The target is a type II secretion system protein GspE N-terminal domain-containing protein from Cyanophyceae.

Target sequence: MQLGQILLQKKWISSEQLEEVIQLQISQKNRLGELLLQKGLIVNNQLEAALKEQYWRKNGFWVID

Starting antibody Fv, numbered sequentially along each chain: VH: QVQLVQSGAEVKKPGSSVKVSCKASGGTIRRFLISWVRQAPGQGLEWMGWINPLDDATNYAQKFQGRVIITADESSNTAYMELNSLKSEDTAVYYCAKSKVVQDDDDPDDYVYYIDIWGQGTMVTVSS VL: DIVLTQTPLSLPVSLGDQASISCRSSQSDPKYRRLSDLHWYLQKPGQSPKLLIYKVSNRFSGVPDRFSGSGSGTDFTLKISRVEAEDLGVYFCSQTGDDNRITFGAGTKLELK

Modelled complex:
């Protein structure tokens, strides 16, 4: 599950916000998490939690949805 | 469904300029990367550049740097490509195209981008 | 600056034949995620190009399952299991580089013998 999808599932961002930030990545060549923080759409603790969940999902660890 | 409708065919003299319009319907141009691609008669596809209407950033192919200007007007939902100092080798069909941008399947912080919808094309003929 | 080399440039077929078109990318780094940015377009006579396959192997909406894409490393292939008349035209591969610039292959013309 991708970082953006995890953030949507947690309802910390809207799909419209995610699409806009992904489109900005093309122009600014920043990582998605960096842009989300810069635009104030998430805070550091939210990003850390979402990255840990993504790591757990990729490595087959148990995750409660 | 998104559609791109381009302005009509043009005949131009060498040394002049052309400006082709590309009007979107079924979606707002702000949500698209808009590319321009040309095709000389009997030849392949040649990417010219794109604009990101969200921040007005542009990226031009090296061959066209300094001659091409790509713009977007959100209020009219229209993108434009202007090519200056025309030569006979600029005779081609000019396409606008929109891109879809999605997250990369393999990297949480990256994206994949590809053209998914093309305009009908605009023939530009440069002759004396 | 990516270079895409398509082979063959012309592919004469009979209807019902299997067809195979190759695209080789000059981008050789196997860890480089942009290798998944390889796409295929079909331009039928007198028409604009249309997206056929995106991200190596995904068929775009409405594309018949007789079309399949695959790739390994820098080598990518488009296959048509049974050529139909509406499949005739020029096939282009495309790749987006790290600089977000698009490169097209020279094209492969699928035409009747």
């Amino acid at each position: 599950m991708q970082l953006g999808q995890i953030l949507l599932q947690k309802k910390w961002i809207s799909s419209e916000q995610l699409e806009e930030v992904i489109q900005l990545q093309i122009s600014q060549k920043n990582r998605l998490g960096e842009l989300l923080l810069q635009k104030g759409l998430i805070v550091n603790n939210q990003l850390e939690a979402a990255l840990k969940e993504q790591y757990w999902r990729k490595n087959g660890f148990w995750v409660i949805d | 469904q998104v559609q791109l409708v381009q302005s009509g065919a043009e005949v131009k003299k060498p040394g002049s300029s052309v400006k082709v319009s590309c009007k979107a319907s079924g979606g707002t141009i702000r949500r698209f990367l808009i590319s321009w691609v040309r095709q000389a008669p009997g030849q392949g596809l040649e990417w010219m550049g794109w604009i990101n209407p969200l921040d007005d950033a542009t990226n031009y192919a090296q061959k066209f740097q300094g001659r091409v200007i790509i713009t977007a007007d959100e209020s009219s939902n229209t993108a434009y490509m202007e090519l200056n100092s025309l030569k006979s080798e600029d005779t081609a069909v000019y396409y606008c195209a929109k891109s879809k941008v999605v997250q990369d399947d393999d990297d949480p912080d990256d994206y994949v981008y590809y053209i998914d919808i093309w305009g009908q094309g605009t023939m530009v003929t440069v002759s004396s | 600056d990516i270079v895409l080399t398509q082979t063959p440039l012309s592919l004469p077929v009979s209807l019902g034949d299997q067809a195979s078109i190759s695209c080789r990318s000059s981008q050789s780094d196997p860890k480089y995620r942009r290798l998944s940015d390889l796409h295929w377009y079909l331009q039928k006579p007198g028409q604009s190009p249309k997206l056929l396959i995106y991200k190596v192997s995904n068929r775009f909406s409405g594309v018949p399952d007789r079309f399949s894409g695959s790739g390994s490393g820098t080598d990518f292939t488009l296959k048509i299991s049974r050529v139909e008349a509406e499949d005739l035209g020029v096939y282009f591969c495309s790749q987006t580089g790290d600089d977000n610039r698009i490169t097209f292959g020279a094209g492969t013309k699928l035409e009747l013998k």

All structures and binding effects described here are predicted by computation rather than measured in a laboratory.

## Step 1: Heavy-chain L33Y/D109I

L33, in CDR-H1, packs against target I26. D109, in CDR-H3, packs and forms a salt bridge with target R31 and makes a backbone hydrogen bond to target Q25. Suppose L33Y/D109I were present. Would the antibody be a poorer binder?

Prediction: Yes, a poorer one, so the starting design remains the parent. No reliable pose emerges. Isoleucine cannot pair with arginine's charge, and tyrosine may crowd target I26; either could be responsible.

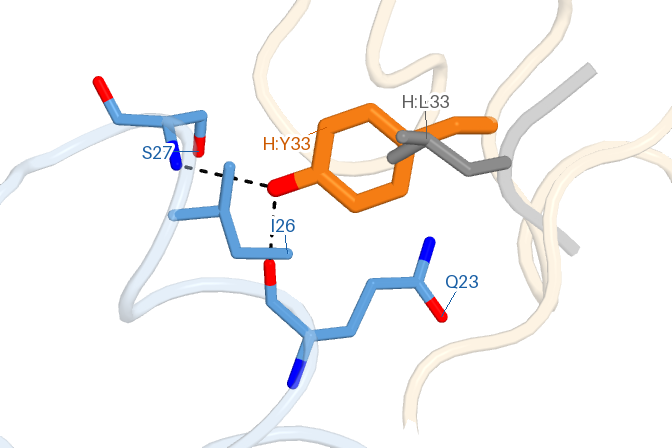
Heavy-chain L33Y near target Q23, I26 and S27, with the old side chain gray, the new one orange and target residues blue. Only one of the repeated predictions is pictured each time, with dashes for its possible hydrogen bonds; a bond that most other predictions lack is treated as absent in the text.

## Step 2: Heavy-chain P108L/Y111F

In CDR-H3, P108 rests against target Q54, and Y111 against target Q25 and I26. How does binding shift, if at all, with P108L/Y111F?

Prediction: It hardly shifts, and the parent stays. L108 makes a backbone hydrogen bond to target Q2, while F111 keeps the ring's packing and adds target I22. Heavy-chain V101 loses target I22, and D109 its bond to target Q25, so gains and losses may cancel.

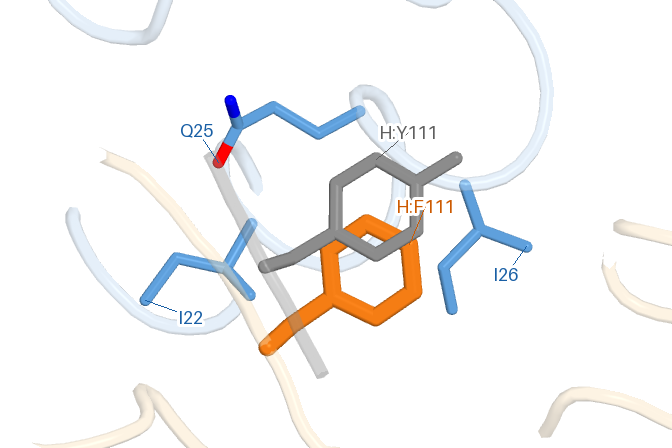
Heavy-chain Y111F beside target I22, Q25 and I26.

## Step 3: Light-chain N100D

N100, in CDR-L3, hydrogen-bonds to the backbone of target I26. Is N100D positive, negative or null for affinity?

Prediction: Positive, and this becomes the parent. D100 packs on target I26 and forms a salt bridge with target K29, which also gains a hydrogen bond from heavy-chain Y111. Aspartate probably helps by placing a negative charge beside the lysine with little change in size.

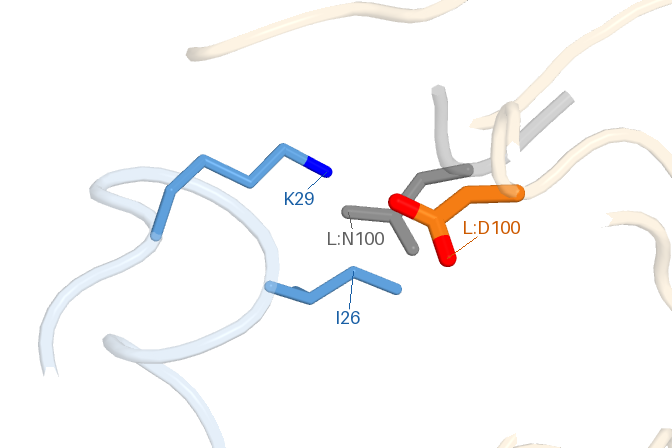
Light-chain N100D beside target I26 and K29.

## Step 4: Heavy-chain N52T/Y111Q

N52, in CDR-H2, hydrogen-bonds to target S27 and to the side chain and backbone of target Q23. Y111 packs on target Q25 and I26 and bonds to target K29. Is binding stronger or weaker with N52T/Y111Q?

Prediction: Much weaker, and the parent is kept. The complex cannot be modelled with confidence. Threonine may be too short for asparagine's bonds, and glutamine lacks a ring for packing, but their effects cannot be separated.

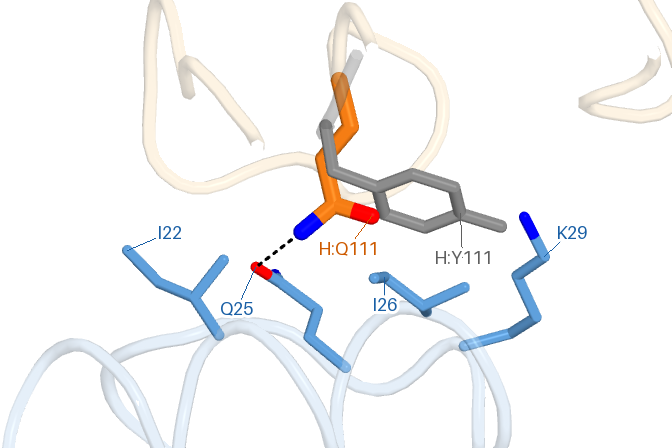
Heavy-chain Y111Q near target I22, Q25, I26 and K29.

## Step 5: Heavy-chain D109E/Y113W

D109 packs and pairs its charge with target R31, while Y113, also in CDR-H3, lies against target I26. True or false: relative to the parent, D109E/Y113W would favor binding.

Prediction: True, and both mutations carry forward. E109 keeps the R31 contacts and adds packing on target L3, a backbone bond to target Q25, and hydrogen bonds to the backbone of target L32 and G33. W113 still covers target I26. Glutamate's extra reach is a plausible explanation, though the larger ring may contribute.

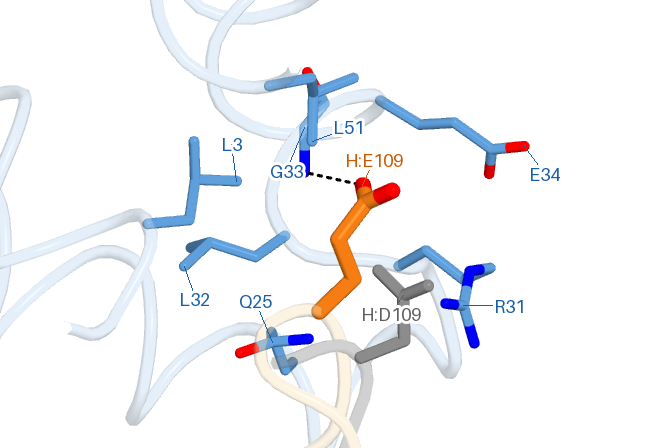
Heavy-chain D109E among target L3, Q25, R31, L32 and G33.

## Step 6: Heavy-chain D55E/Y111D

D55, in CDR-H2, packs on target L24 and hydrogen-bonds to target S27. Y111 lies over target Q25 and I26. What is the verdict on D55E/Y111D?

Prediction: Strongly unfavorable, leaving the parent in place. The modelled pose is too uncertain to give contacts. Replacing a ring with a small charged group beside isoleucine seems costly, and the longer E55 might also fit poorly.

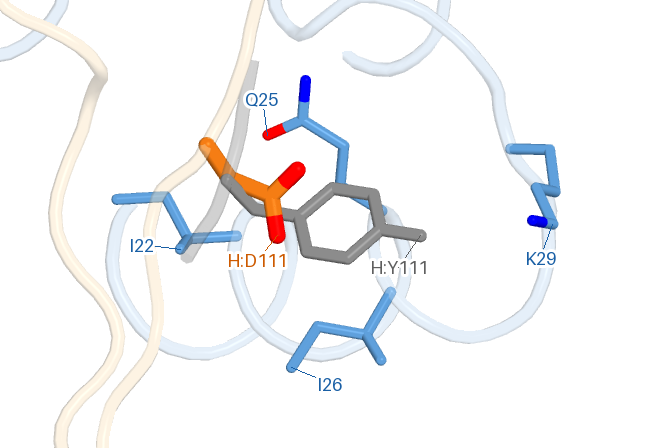
Heavy-chain Y111D near target I22, Q25, I26 and K29.

## Step 7: Light-chain D100Y

D100 touches target I26 and forms a salt bridge with target K29. With D100Y, would the antibody become a poorer binder?

Prediction: Yes, so aspartate stays. Tyrosine still packs on I26 but cannot make the salt bridge, and heavy-chain R30 and K100 lose theirs to target E20 and E19. Together with step 3, this suggests that the position benefits from negative charge.

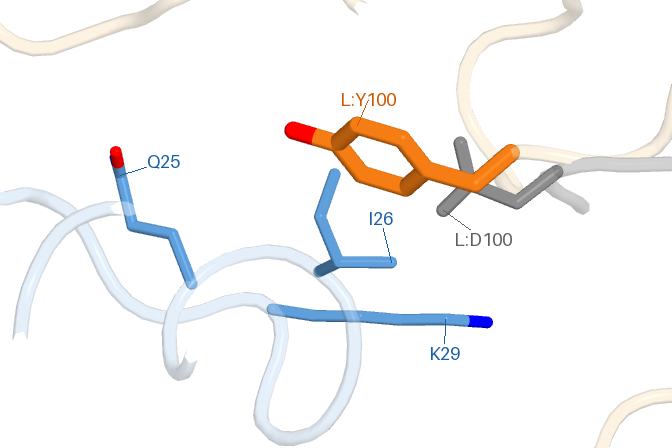
Light-chain D100Y beside target Q25, I26 and K29.

## Step 8: Heavy-chain R30Q/L33A

In CDR-H1, R30 forms a salt bridge with target E20 and a backbone bond to target Q23, while L33 packs on target I26. Which way, if any, does R30Q/L33A move binding?

Prediction: Sharply downward, and the pair is dropped. Q30 keeps the backbone bond without the salt bridge, and A33 only grazes target Q23 and I26. Lost charge pairing and lost hydrophobic packing could both matter.

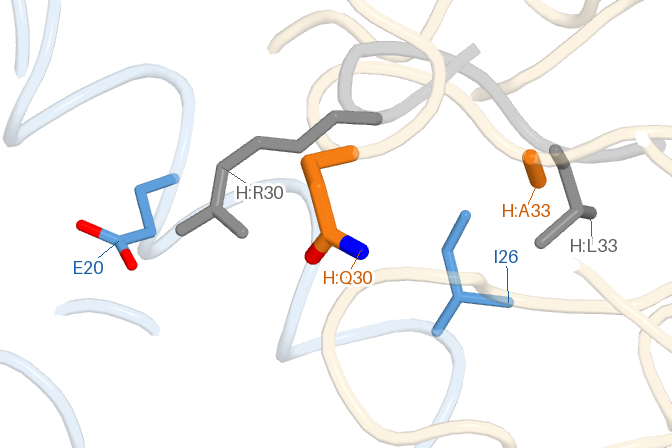
Heavy-chain R30Q/L33A with target E20 and I26.

## Step 9: Heavy-chain F32M/L33G

F32, in CDR-H1, makes a backbone hydrogen bond to target Q23, and its neighbor L33 contacts target I26. Rate F32M/L33G as positive, negative or null for affinity.

Prediction: Strongly negative; the parent stands. M32 keeps the bond, but G33 loses target I26, and heavy-chain R30 loses its bond to target Q23. Steps 1, 8 and 9 fit a preference for leucine's size at position 33, although each includes another mutation.

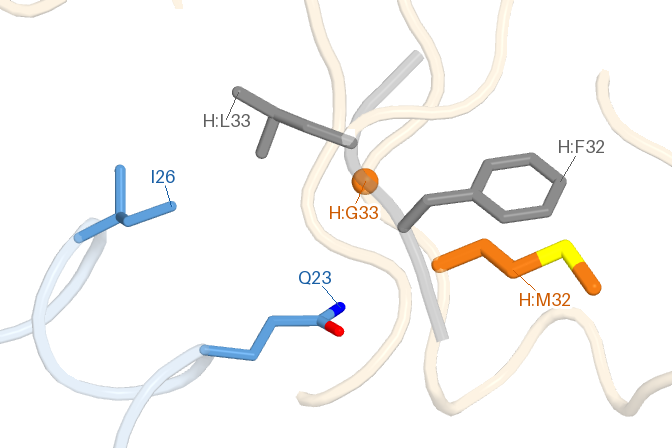
Heavy-chain F32M/L33G near target Q23 and I26.

## Step 10: Light-chain D29N

D29, in CDR-L1, has no lasting contact with the target. Pick the word for binding with D29N: stronger or weaker?

Prediction: Neither; it is about equal, and the parent is unchanged. Asparagine makes no consistent contact either, so this charge is probably too remote to matter.

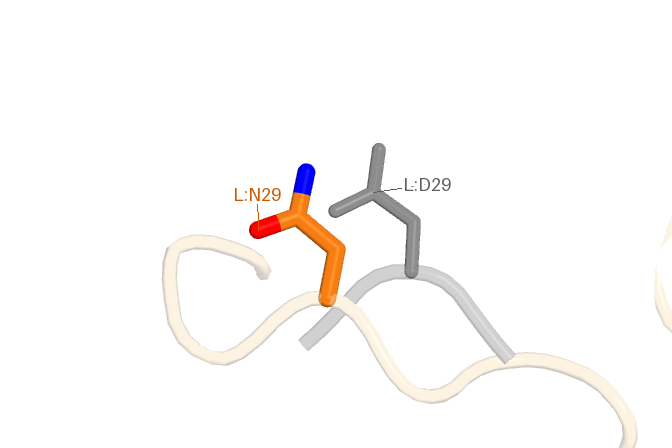
Light-chain D29N, with no target residue close enough to draw.

## Step 11: Heavy-chain R31K

R31, in CDR-H1, forms a salt bridge with target E19. True or false: R31K would favor binding.

Prediction: False; binding is essentially unaffected, and arginine stays. Lysine only brushes target E19 and Q23. The salt bridge may be dispensable because heavy-chain K100 also pairs with E19.

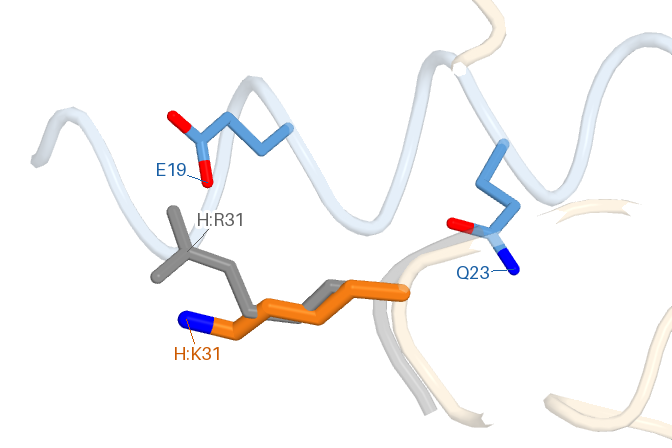
Heavy-chain R31K near target E19 and Q23.

## Step 12: Heavy-chain Y111K

Y111 packs against target Q25 and I26. What is the verdict on Y111K?

Prediction: Unfavorable, with weaker binding, so tyrosine is retained. Lysine touches the same residues, but light-chain D100 loses its packing on target I26, and heavy-chain K100 its bridge to target E19. A flexible chain probably replaces a flat ring poorly, and its positive charge may clash with target K29.

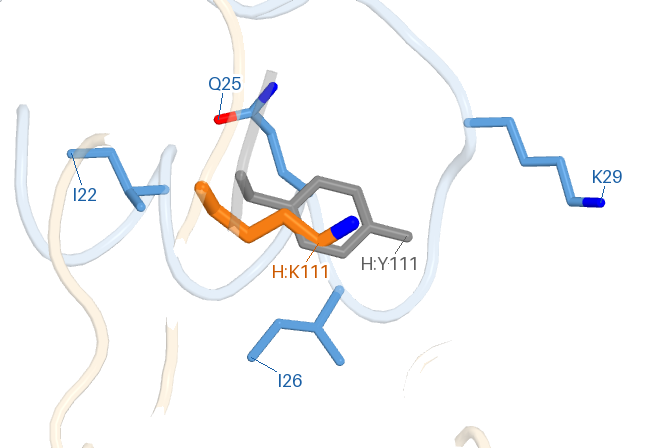
Heavy-chain Y111K beside target I22, Q25, I26 and K29.

## Step 13: Heavy-chain Q103E/D107E

In CDR-H3, Q103 packs on target Q2, and D107 forms a salt bridge with target R31. Suppose Q103E/D107E were present. Would binding be poorer?

Prediction: No, better, and the pair joins the parent. E103 packs on target Q2, G4, I22 and L32 and hydrogen-bonds to the backbone of target G4 and Q5. E107 gives up the salt bridge and scarcely reaches target Q2. The likely benefit is a carboxylate meeting free backbone NH groups at the start of a helix, though E103 is not tested alone.

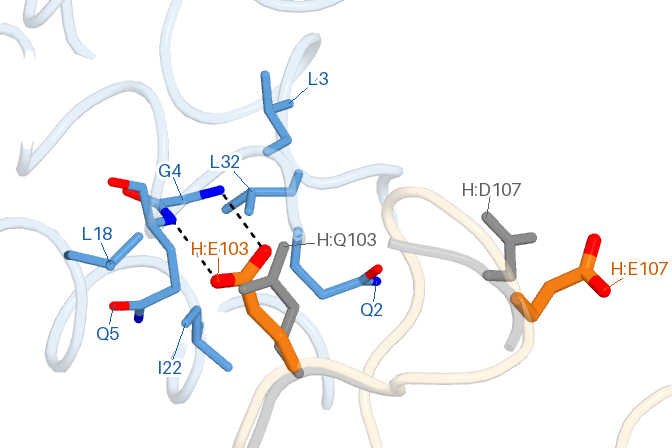
Heavy-chain Q103E/D107E with target Q2, G4, Q5, I22 and L32.

## Step 14: Heavy-chain Y111D

In this parent, Y111 packs on target Q25 and I26 and hydrogen-bonds to target K29. How does binding shift, if at all, with Y111D alone?

Prediction: It shifts far downward, and the mutation is discarded. D111 retains only the packing on target Q25, and heavy-chain E109 loses its salt bridge to target R31. Aspartate is probably too short and polar to cover target I26, which could also account for step 6.

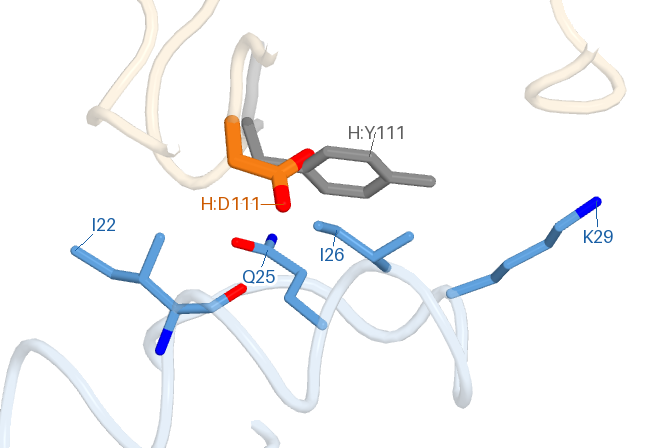
Heavy-chain Y111D with target I22, Q25, I26 and K29.

## Step 15: Heavy-chain D55S/E109D

D55 packs on target L24 and bonds to target S27. E109 contacts target L3, Q25, R31, L32 and G33. Is D55S/E109D positive, negative or null for affinity?

Prediction: Strongly negative, so the parent holds. S55 keeps the S27 bond but loses L24. D109 loses L3, the G33 bond and the R31 salt bridge. This agrees with step 5 in suggesting that glutamate's length matters, although S55 may share the blame.

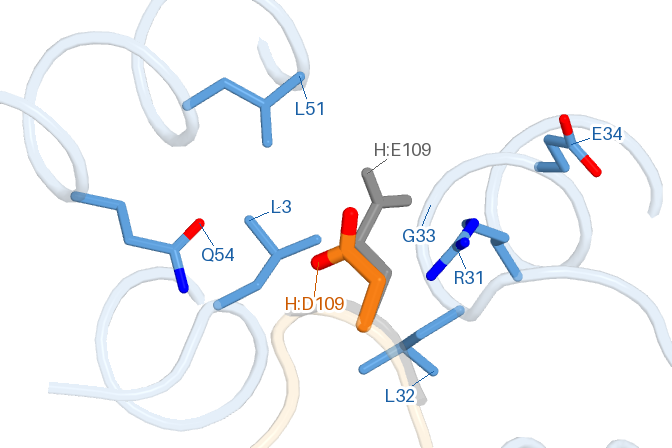
Heavy-chain E109D among target L3, R31, L32 and G33.

## Step 16: Heavy-chain D110G

D110, in CDR-H3, makes only glancing contact with target Q25. Does D110G give stronger or weaker binding?

Prediction: Neither; about equal, and it is not adopted. Glycine has the same marginal contact, suggesting that this side chain contributes little.

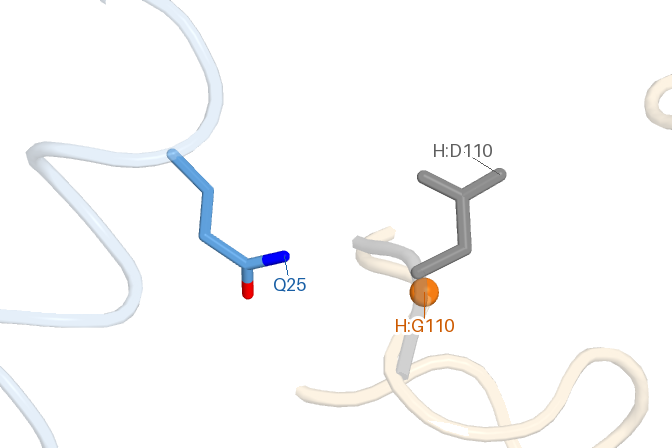
Heavy-chain D110G near target Q25.

## What the predictions favor

The best design is the one from step 13, combining heavy-chain Q103E/D107E/D109E/Y113W with light-chain N100D. It is predicted to bind far better than the start, with a confidently modelled interface.

Final sequence: VH: QVQLVQSGAEVKKPGSSVKVSCKASGGTIRRFLISWVRQAPGQGLEWMGWINPLDDATNYAQKFQGRVIITADESSNTAYMELNSLKSEDTAVYYCAKSKVVEDDDEPEDYVWYIDIWGQGTMVTVSS VL: DIVLTQTPLSLPVSLGDQASISCRSSQSDPKYRRLSDLHWYLQKPGQSPKLLIYKVSNRFSGVPDRFSGSGSGTDFTLKISRVEAEDLGVYFCSQTGDDDRITFGAGTKLELK

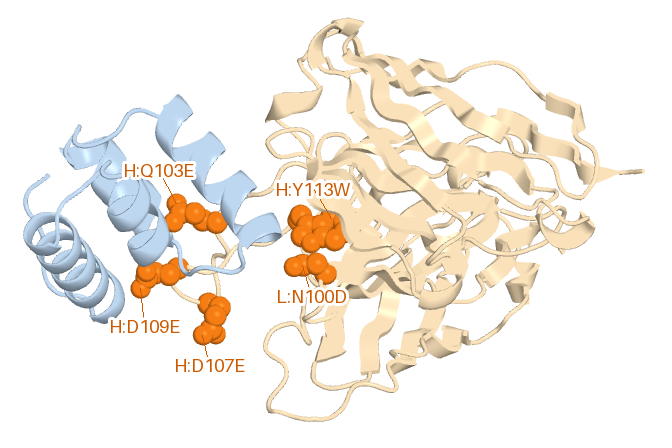
The final complex, with the target pale blue, the antibody pale orange and side chains that differ from the start as orange spheres.

The predictions favor surrounding target I26 with hydrophobic and aromatic side chains: heavy-chain L33, W50, Y111 and W113. Position 111 appears to need a ring, with phenylalanine tolerated in the pair tested.

Around this core, they favor well-placed acids: light-chain D100 for target K29, heavy-chain E109 for target R31 and the G33 backbone, and heavy-chain E103 for the target G4 and Q5 backbone. Heavy-chain R30 and K100 supply positive partners for target E20 and E19, while heavy-chain N52, L54 and D55 provide hydrogen bonds and packing along target Q23, L24 and S27.

The clearest changes to avoid are aspartate or lysine at heavy-chain 111 and tyrosine at light-chain 100. Paired mutations also caution against resizing heavy-chain L33, shortening E109, or replacing R30, N52 or D55. The substitutions tried at light-chain 29 and heavy-chain 31 and 110 make little predicted difference.